# Reading an antibody interface on a Vibrio monooxygenase

The target is a putative quinol monooxygenase from Vibrio, possibly just one domain of it. The binder is an antibody Fv.

Target sequence: MTTKTVVARIYANSKHTKLVEKSLQKLSQKVLNKEPGVLEYRLHRDSEIPNLYVMIESYENEEAFQHHLNTEHLKIFQKEIEGKLEELSWRELTPV

Starting heavy and light chains: VH: QVQLQQPGAELVKPGASVKLSCKASGYTFTGYIFHWVKQRPGRGLEWIGRIDTTTDSVKYNEKFKSKATLTVDKPSSTAYMQLSSLTSEDSAVYYCAREPATSDDDDLYWGQGTTLTVSS VL: QAVVTQESALTTSPGETVTLTCRSSTGAVATYMLANWVQEKPDHLFTGLIGGDLNRVPGVPARFSGSLIGDKAALTITGAQTEDEAIYFCALQYMLRMVFGGGTKLTVL

Modelled complex:
Amino acid sequence: MTTKTVVARIYANSKHTKLVEKSLQKLSQKVLNKEPGVLEYRLHRDSEIPNLYVMIESYENEEAFQHHLNTEHLKIFQKEIEGKLEELSWRELTPV
Amino acid sequence: QVQLQQPGAELVKPGASVKLSCKASGYTFTGYIFHWVKQRPGRGLEWIGRIDTTTDSVKYNEKFKSKATLTVDKPSSTAYMQLSSLTSEDSAVYYCAREPATSDDDDLYWGQGTTLTVSS
Amino acid sequence: QAVVTQESALTTSPGETVTLTCRSSTGAVATYMLANWVQEKPDHLFTGLIGGDLNRVPGVPARFSGSLIGDKAALTITGAQTEDEAIYFCALQYMLRMVFGGGTKLTVL
Repeated sequence: MTTKTVVARIYANSKHTKLVEKSLQKLSQKVLNKEPGVLEYRLHRDSEIPNLYVMIESYENEEAFQHHLNTEHLKIFQKEIEGKLEELSWRELTPV
Repeated sequence: QVQLQQPGAELVKPGASVKLSCKASGYTFTGYIFHWVKQRPGRGLEWIGRIDTTTDSVKYNEKFKSKATLTVDKPSSTAYMQLSSLTSEDSAVYYCAREPATSDDDDLYWGQGTTLTVSS
Repeated sequence: QAVVTQESALTTSPGETVTLTCRSSTGAVATYMLANWVQEKPDHLFTGLIGGDLNRVPGVPARFSGSLIGDKAALTITGAQTEDEAIYFCALQYMLRMVFGGGTKLTVL
């Protein structure tokens, strides 16, 4: 069994930074308290770029990650931030 | 309307096991989390554990890990808690409560409770 | 193991505003915890009042509101009524675990 590790970068539009942060906090609360198989879901702000956020995510396996991707609370988050980001990217990571 | 139906009372002997039921009606059974809660007079509420009806994932309070087993039966829309090796310490009112597993809605709905009496 | 602390008892009068609080021994109720409020009336009648998102459960009177105050969760009853006399439990959730507070007995005189 291989843990699924993901790093997501969320670059908010400067006009919407506060709303994006609040939405990310709400999402974190739902993920950590509703989803089985979530090992880590930690929201960070970049130390130098105030509207850049990083989510550090760990899941027990692929099934837990796929469950996360299909949750209603993630879809709600995506709708809340629609049109409010400069950039959104993520990468899957493999432990060494 | 959301309804969680629990038997009103159960009487069992020490050393036996019992399987308490929580039958759901008025909504789709899957997509919810069922919690089980113990209440003894003067002891407040103790959370026993939870079961997710979609994934069958279970999380237990460590205090109850060897005492309680949570299951669901999707065809009958019923959540179950089995309590094993019963003693007088297990005499209490046991509630089920449910919340959505994945929506923006975090509402808890409670059953009426089952009074369990463990008596020799 | 978290300990969740609530006032053991509060007394208020009809029409008054009262606030019940809920604190975790493990830190602020803030970003990562969900806080639910539940009312217990006689004959073991439990009713959810405030969901983890701090919104009222459908059908709950508007005088009940949930909030965060400092590092605590709070339940405010604006314009208390005699039927609000009950025991109020806070339930805090973190990492799929739930812990109940000891409950606050509210008396309305």

The site follows a target helix from Q25 to K34 into a loop around P36, and takes in a nearby strand and a mostly helical stretch from H67 to E80. Numbering runs sequentially along each chain. Antibody residues are marked heavy or light, and unmarked ones belong to the target.

Every structure and binding outcome here is computed, and nothing is measured. Each variant is compared with the template, the best design so far.

## Around the end of the helix

Consider light L to R at position 96, which is predicted to worsen binding sharply. In CDR-L3, the leucine lies against N33, K34 and E35. The variant has no reliable pose, so why arginine fares poorly in this template is unclear.

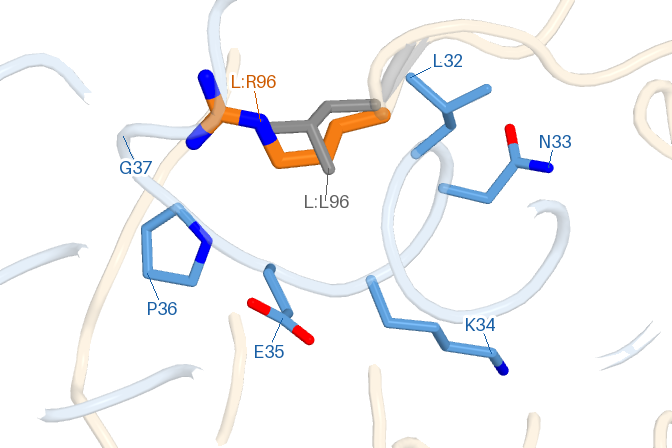
Light L to R at position 96 near N33, K34 and E35, with the old side chain gray, the new one orange and target residues blue. Here and below, any dashes link polar atoms that lie close in one sampled model; only those that persist from model to model count as bonds in the text.

Heavy I to P at position 33 and heavy D to E at position 52 together bring a predicted loss. The CDR-H1 isoleucine rests on K34, while the CDR-H2 aspartate only grazes K34 and P36. Proline may strain its loop, but the pose is uncertain and either change could be responsible.

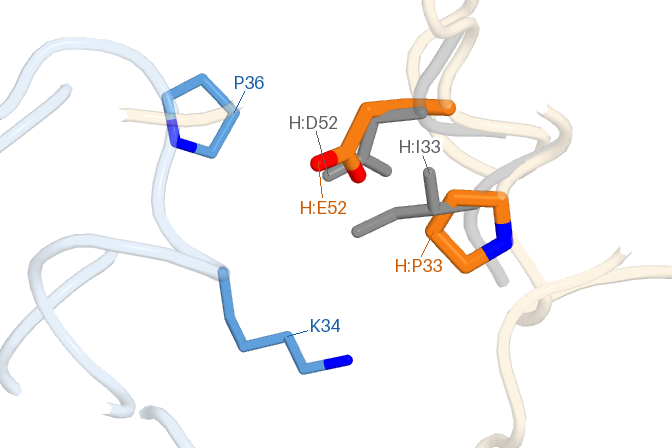
Heavy I to P at position 33 and D to E at position 52, with K34 and P36.

According to the model, heavy I to R at position 33 with light L to H at position 34 greatly decreases binding. The CDR-L1 leucine normally sits against Q29 and N33. Both changes replace a hydrophobic side chain with a polar one, and no dependable pose emerges.

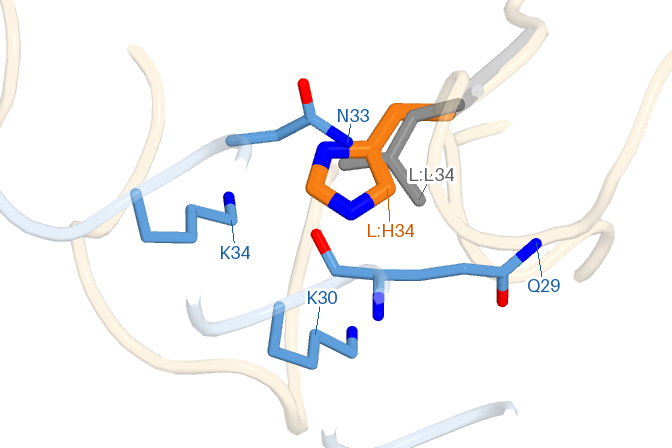
Light L to H at position 34, laid onto the template's pose near Q29 and N33.

## The lysines and their neighbours

Take heavy R to K at position 50 with heavy D to S at position 106, a pair expected to weaken binding greatly. The arginine hydrogen-bonds to the backbone of N33, and the CDR-H3 aspartate forms salt bridges with K30 and K34. The new pose is unresolved, but lysine has less reach and serine has no charge.

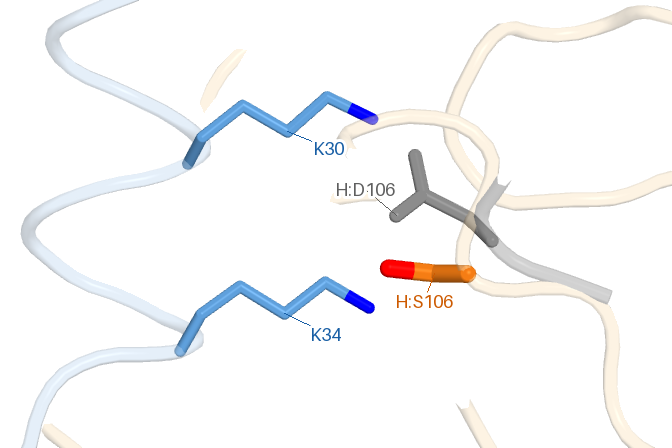
Heavy D to S at position 106, laid onto the template's pose beside K30 and K34.

For heavy D to E at position 106 with light L to D at position 34, the computed result is a large loss, without a trustworthy pose. Glutamate keeps the charge facing K30 and K34 but lengthens the side chain, while aspartate puts a charge where leucine meets Q29 and N33. Adding acid near lysines is evidently no guarantee.

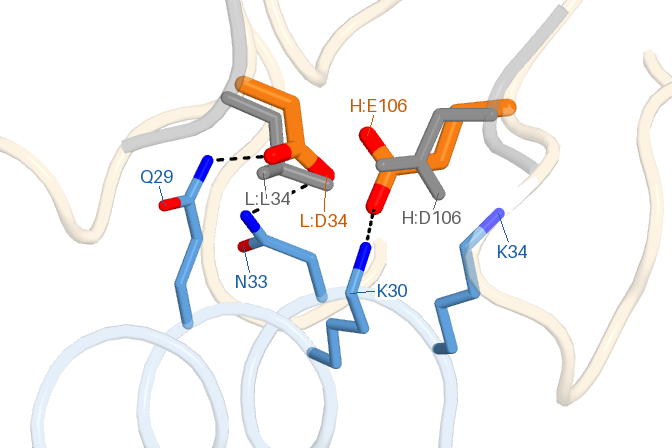
Heavy D to E at position 106 and light L to D at position 34, with Q29, K30, N33 and K34.

In the model, heavy E to Q at position 99 decreases binding and leaves the pose uncertain. This CDR-H3 glutamate forms a salt bridge with K34. Glutamine is nearly the same shape but neutral, which suggests that the charge matters.

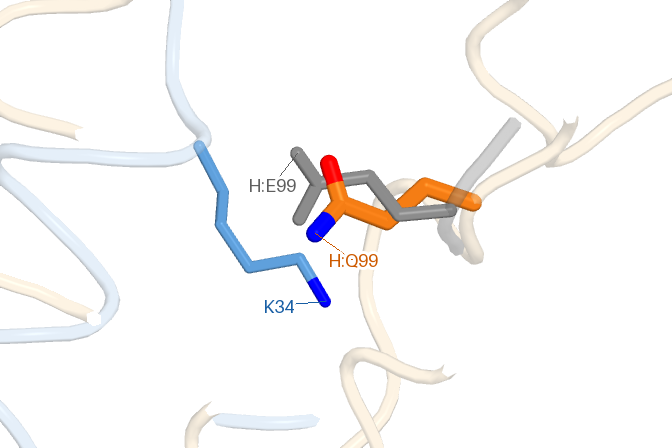
Heavy E to Q at position 99, with K34.

Consider heavy D to Y at position 52, which is predicted to worsen binding severely. The aspartate's faint contact with K34 and P36 does little to explain this. A ring might crowd the loop, or the charge might help from a distance, but there is no reliable pose to decide.

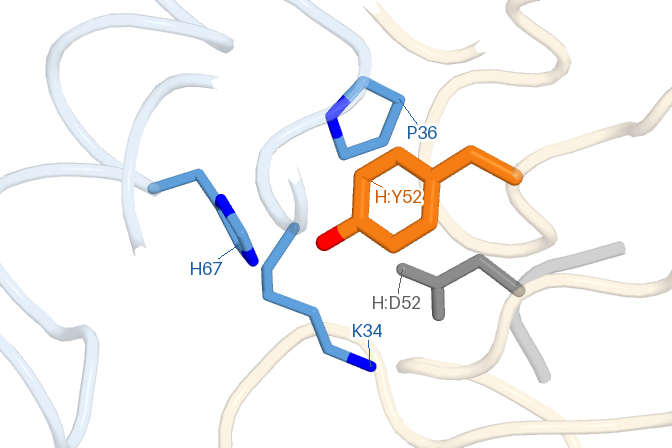
Heavy D to Y at position 52, with K34, P36 and H67.

Heavy I to V at position 33 comes out as a predicted loss, again with an unsettled pose. Valine is one carbon smaller and may fill the space beside K34 less well.

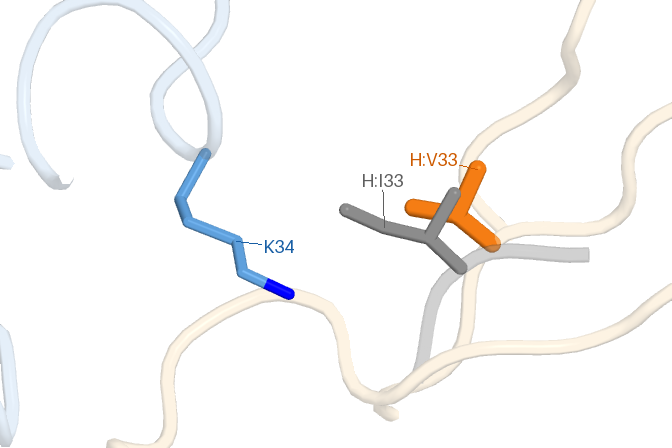
Heavy I to V at position 33, with K34.

According to the model, heavy E to Q at position 99 with light L to N at position 34 strongly decreases binding, and no firm pose is found. The heavy change costs less alone, so asparagine probably adds a penalty. Leucine's nonpolar surface may suit Q29 and N33 better, polar though they are.

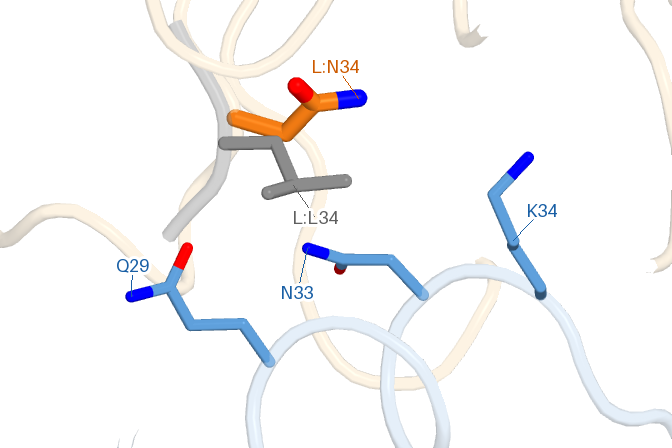
Light L to N at position 34, with Q29, N33 and K34.

Take heavy D to F at position 105 with heavy D to E at position 106, which are expected to weaken binding greatly. The first aspartate only brushes K34, while the second pairs with K30 and K34. Lost charge, added bulk or altered reach could each matter, and the uncertain pose cannot separate them.

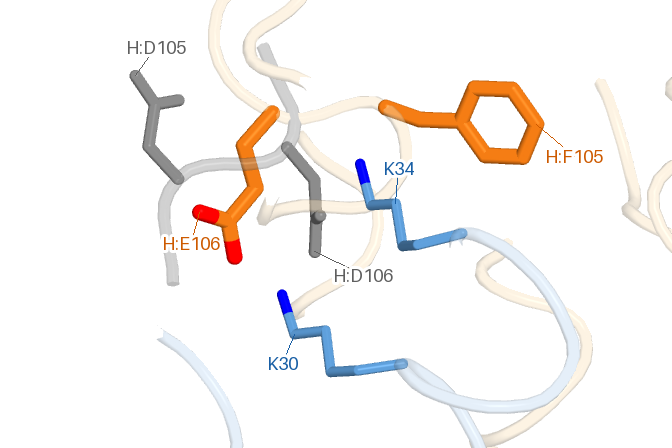
Heavy D to F at position 105 and D to E at position 106, laid onto the template's pose beside K30 and K34.

## Along the target's backbone

For heavy R to W at position 50, the computed consequence is a large loss. The variant cannot be placed with confidence, but a rigid indole seems unlikely to reproduce this CDR-H2 arginine's hydrogen bond to the N33 backbone.

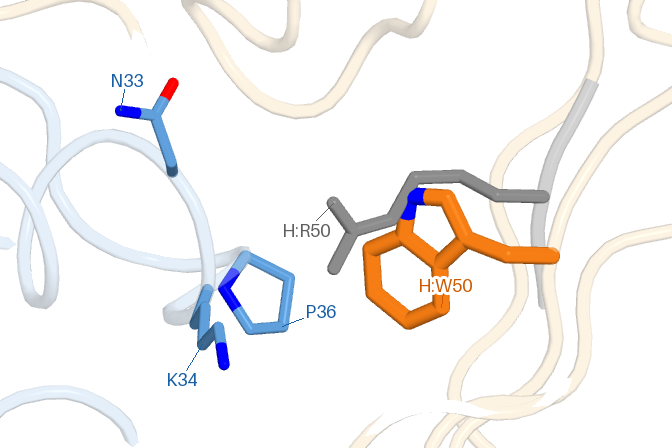
Heavy R to W at position 50, with N33, K34 and P36.

In the model, light M to G at position 95 sharply decreases binding, leaving no dependable pose. Methionine lies against L32, and its backbone hydrogen-bonds to N33. Glycine removes the hydrophobic side chain and may also loosen CDR-L3.

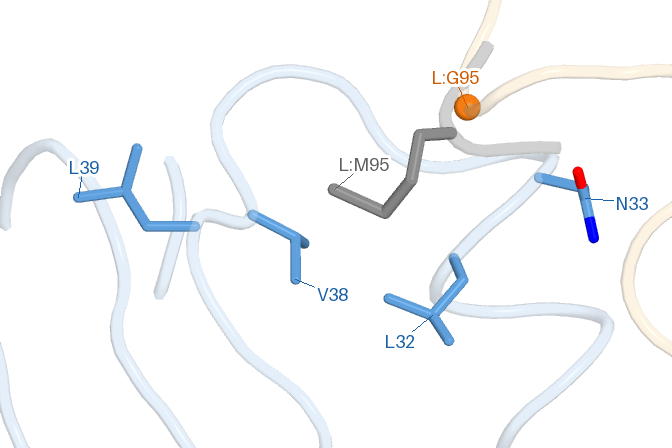
Light M to G at position 95, with L32, N33, V38 and L39.

## CDR-H3 and the H73 stretch

Consider heavy T to N at position 102 with light L to D at position 96, which are predicted to worsen binding greatly. The threonine rests on T71 and E72 and bonds through its backbone to H73. The new light-chain aspartate might be repelled by E35, though the pose is unresolved and neither change is isolated.

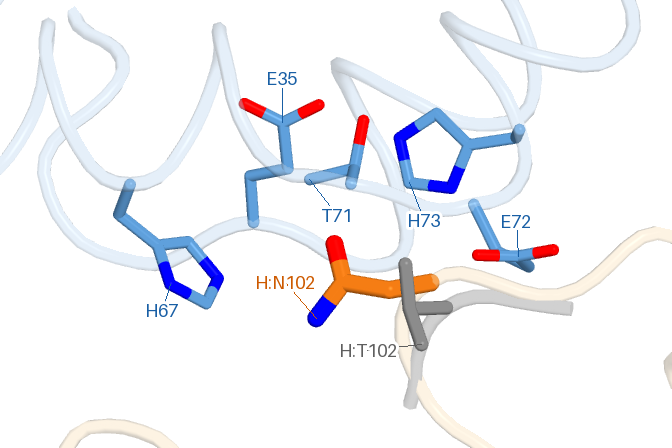
Heavy T to N at position 102, laid onto the template's pose near T71, E72 and H73.

Heavy A to S at position 101 and heavy T to E at position 102 together bring a large predicted gain. Serine, like alanine, hardly meets K34 and H73. Glutamate keeps the T71 contact and the backbone pairing with H73, and adds hydrogen bonds to H67 and the backbone of E72. Heavy S103 gains a backbone bond to K30, while heavy I33 leaves K34.

Glutamate's longer reach is a plausible explanation, but neither change is tested alone. Both enter the template.

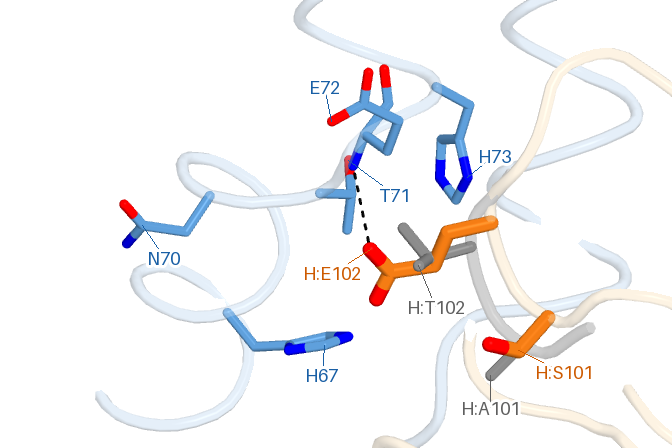
Heavy A to S at position 101 and T to E at position 102, with H67, T71, E72 and H73.

## The light-chain loops

According to the model, light L to R at position 96 increases binding on this template, and it is kept. Where leucine simply lies along N33 to P36, arginine hydrogen-bonds to the backbones of L32, E35 and V38 while still touching N33 and P36. Backbone carbonyls are natural partners for its guanidinium group. Light T31 picks up Q25 and L43, while heavy T55 loses H67 and heavy E102 loses its T71 contact and E72 backbone bond.

The same change is a large predicted loss on the starting design, so its value appears to depend on the altered CDR-H3.

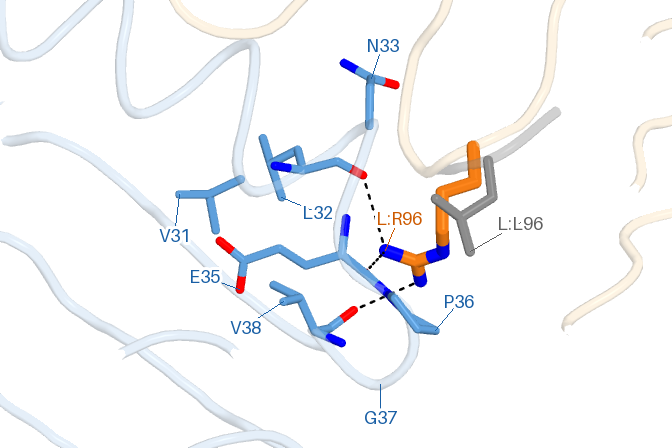
Light L to R at position 96, with L32, N33, E35, P36 and V38.

Take light A to T at position 30, which is expected to improve binding and joins the template. The alanine's backbone bonds to Q29, whereas threonine makes no lasting target contact. Heavy T55 and heavy E102 recover the contacts they just lost, and light T31 gives up Q25 and L43. The benefit is probably indirect, perhaps a shift in how the Fv sits.

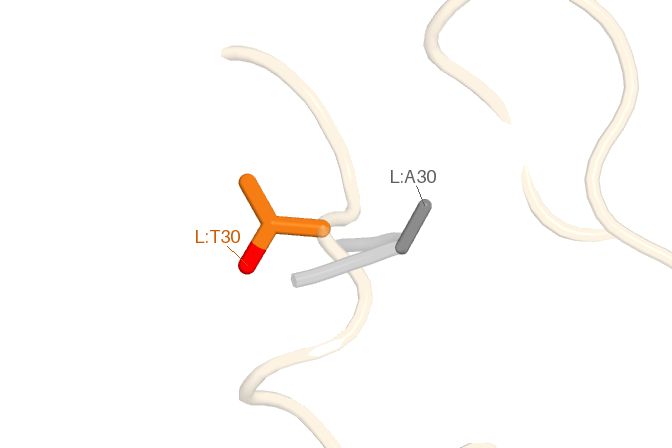
Light A to T at position 30, with the old binder laid onto the new pose and no target residue close enough to draw.

## Toward P36 and I76

For heavy S to D at position 57 with heavy S to N at position 103, the computed result is a large loss. The aspartate still touches P36, but asparagine gives up serine's backbone bond to K30 and only skims I76. Heavy E102 gains contacts with K30, K34 and H73, while heavy P100 loses its bond to K34 and heavy T55 leaves P36 and H67. The pair seems to unseat the heavy loops.

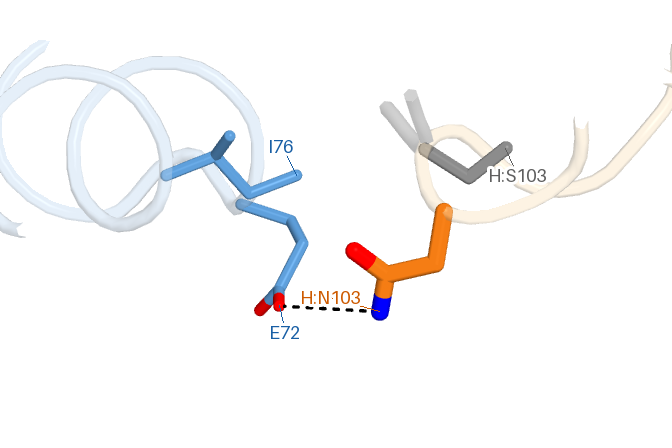
Heavy S to N at position 103, with E72 and I76.

In the model, heavy D to Y at position 104 with light D to A at position 53 greatly decreases binding. Tyrosine lies against K26, K30, H73 and I76, but gives up aspartate's salt bridge with K26 and backbone bond to K30. Light A53 loses a faint Q29 contact, and heavy T55 and heavy E102 both leave H67. Removing an acid near E80 and adding packing apparently do not compensate, though the two changes cannot be separated.

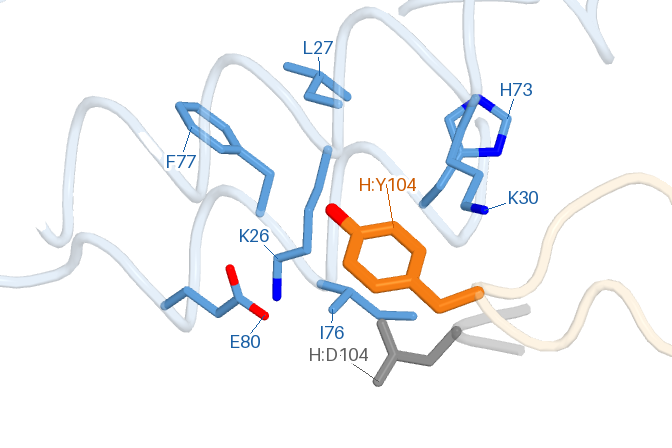
Heavy D to Y at position 104, with K26, K30, H73, I76 and E80.

## What this target wants

The best design carries heavy S101 and E102 with light T30 and R96. It has a confidently modelled interface and is predicted to bind far better than the start.

Its sequence: VH: QVQLQQPGAELVKPGASVKLSCKASGYTFTGYIFHWVKQRPGRGLEWIGRIDTTTDSVKYNEKFKSKATLTVDKPSSTAYMQLSSLTSEDSAVYYCAREPSESDDDDLYWGQGTTLTVSS VL: QAVVTQESALTTSPGETVTLTCRSSTGAVTTYMLANWVQEKPDHLFTGLIGGDLNRVPGVPARFSGSLIGDKAALTITGAQTEDEAIYFCALQYMRRMVFGGGTKLTVL

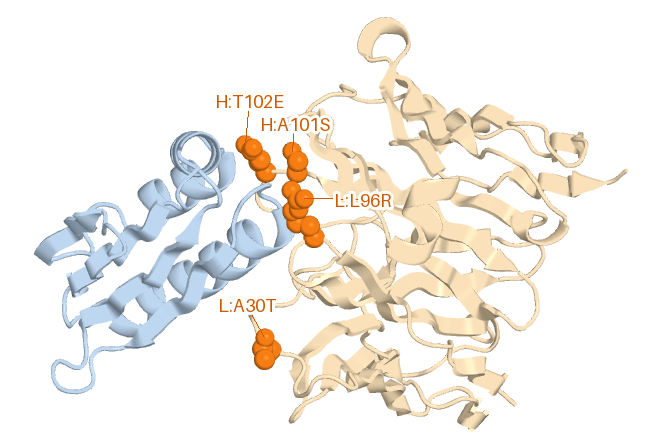
The whole final complex, with the target pale blue, the binder pale orange and side chains that differ from the start as orange spheres.

The predictions favor an acidic CDR-H3 facing the target's lysines: heavy E99 for K34, heavy D106 for K30 and K34, and heavy D104 for K26. They favor heavy E102, introduced alongside heavy S101, reaching H67 and the backbone around E72, and heavy R50 bonding to the backbone of N33 and K34.

On the light chain, they favor hydrophobic side chains at positions 34 and 95, against Q29, N33 and L32, with CDR-L1 and CDR-L3 backbones bonding to Q29 and N33. Threonine is preferred at light position 30. Arginine is preferred at light position 96 only after the CDR-H3 changes, and in the best design it rests on N33 and P36 without its earlier hydrogen bonds.

The predictions disfavor neutralizing heavy E99, shrinking light M95 or heavy I33, and placing large rings at heavy positions 50 or 52. Variants that alter heavy D104 or D106, or make light position 34 polar, also fare poorly, though always alongside another change.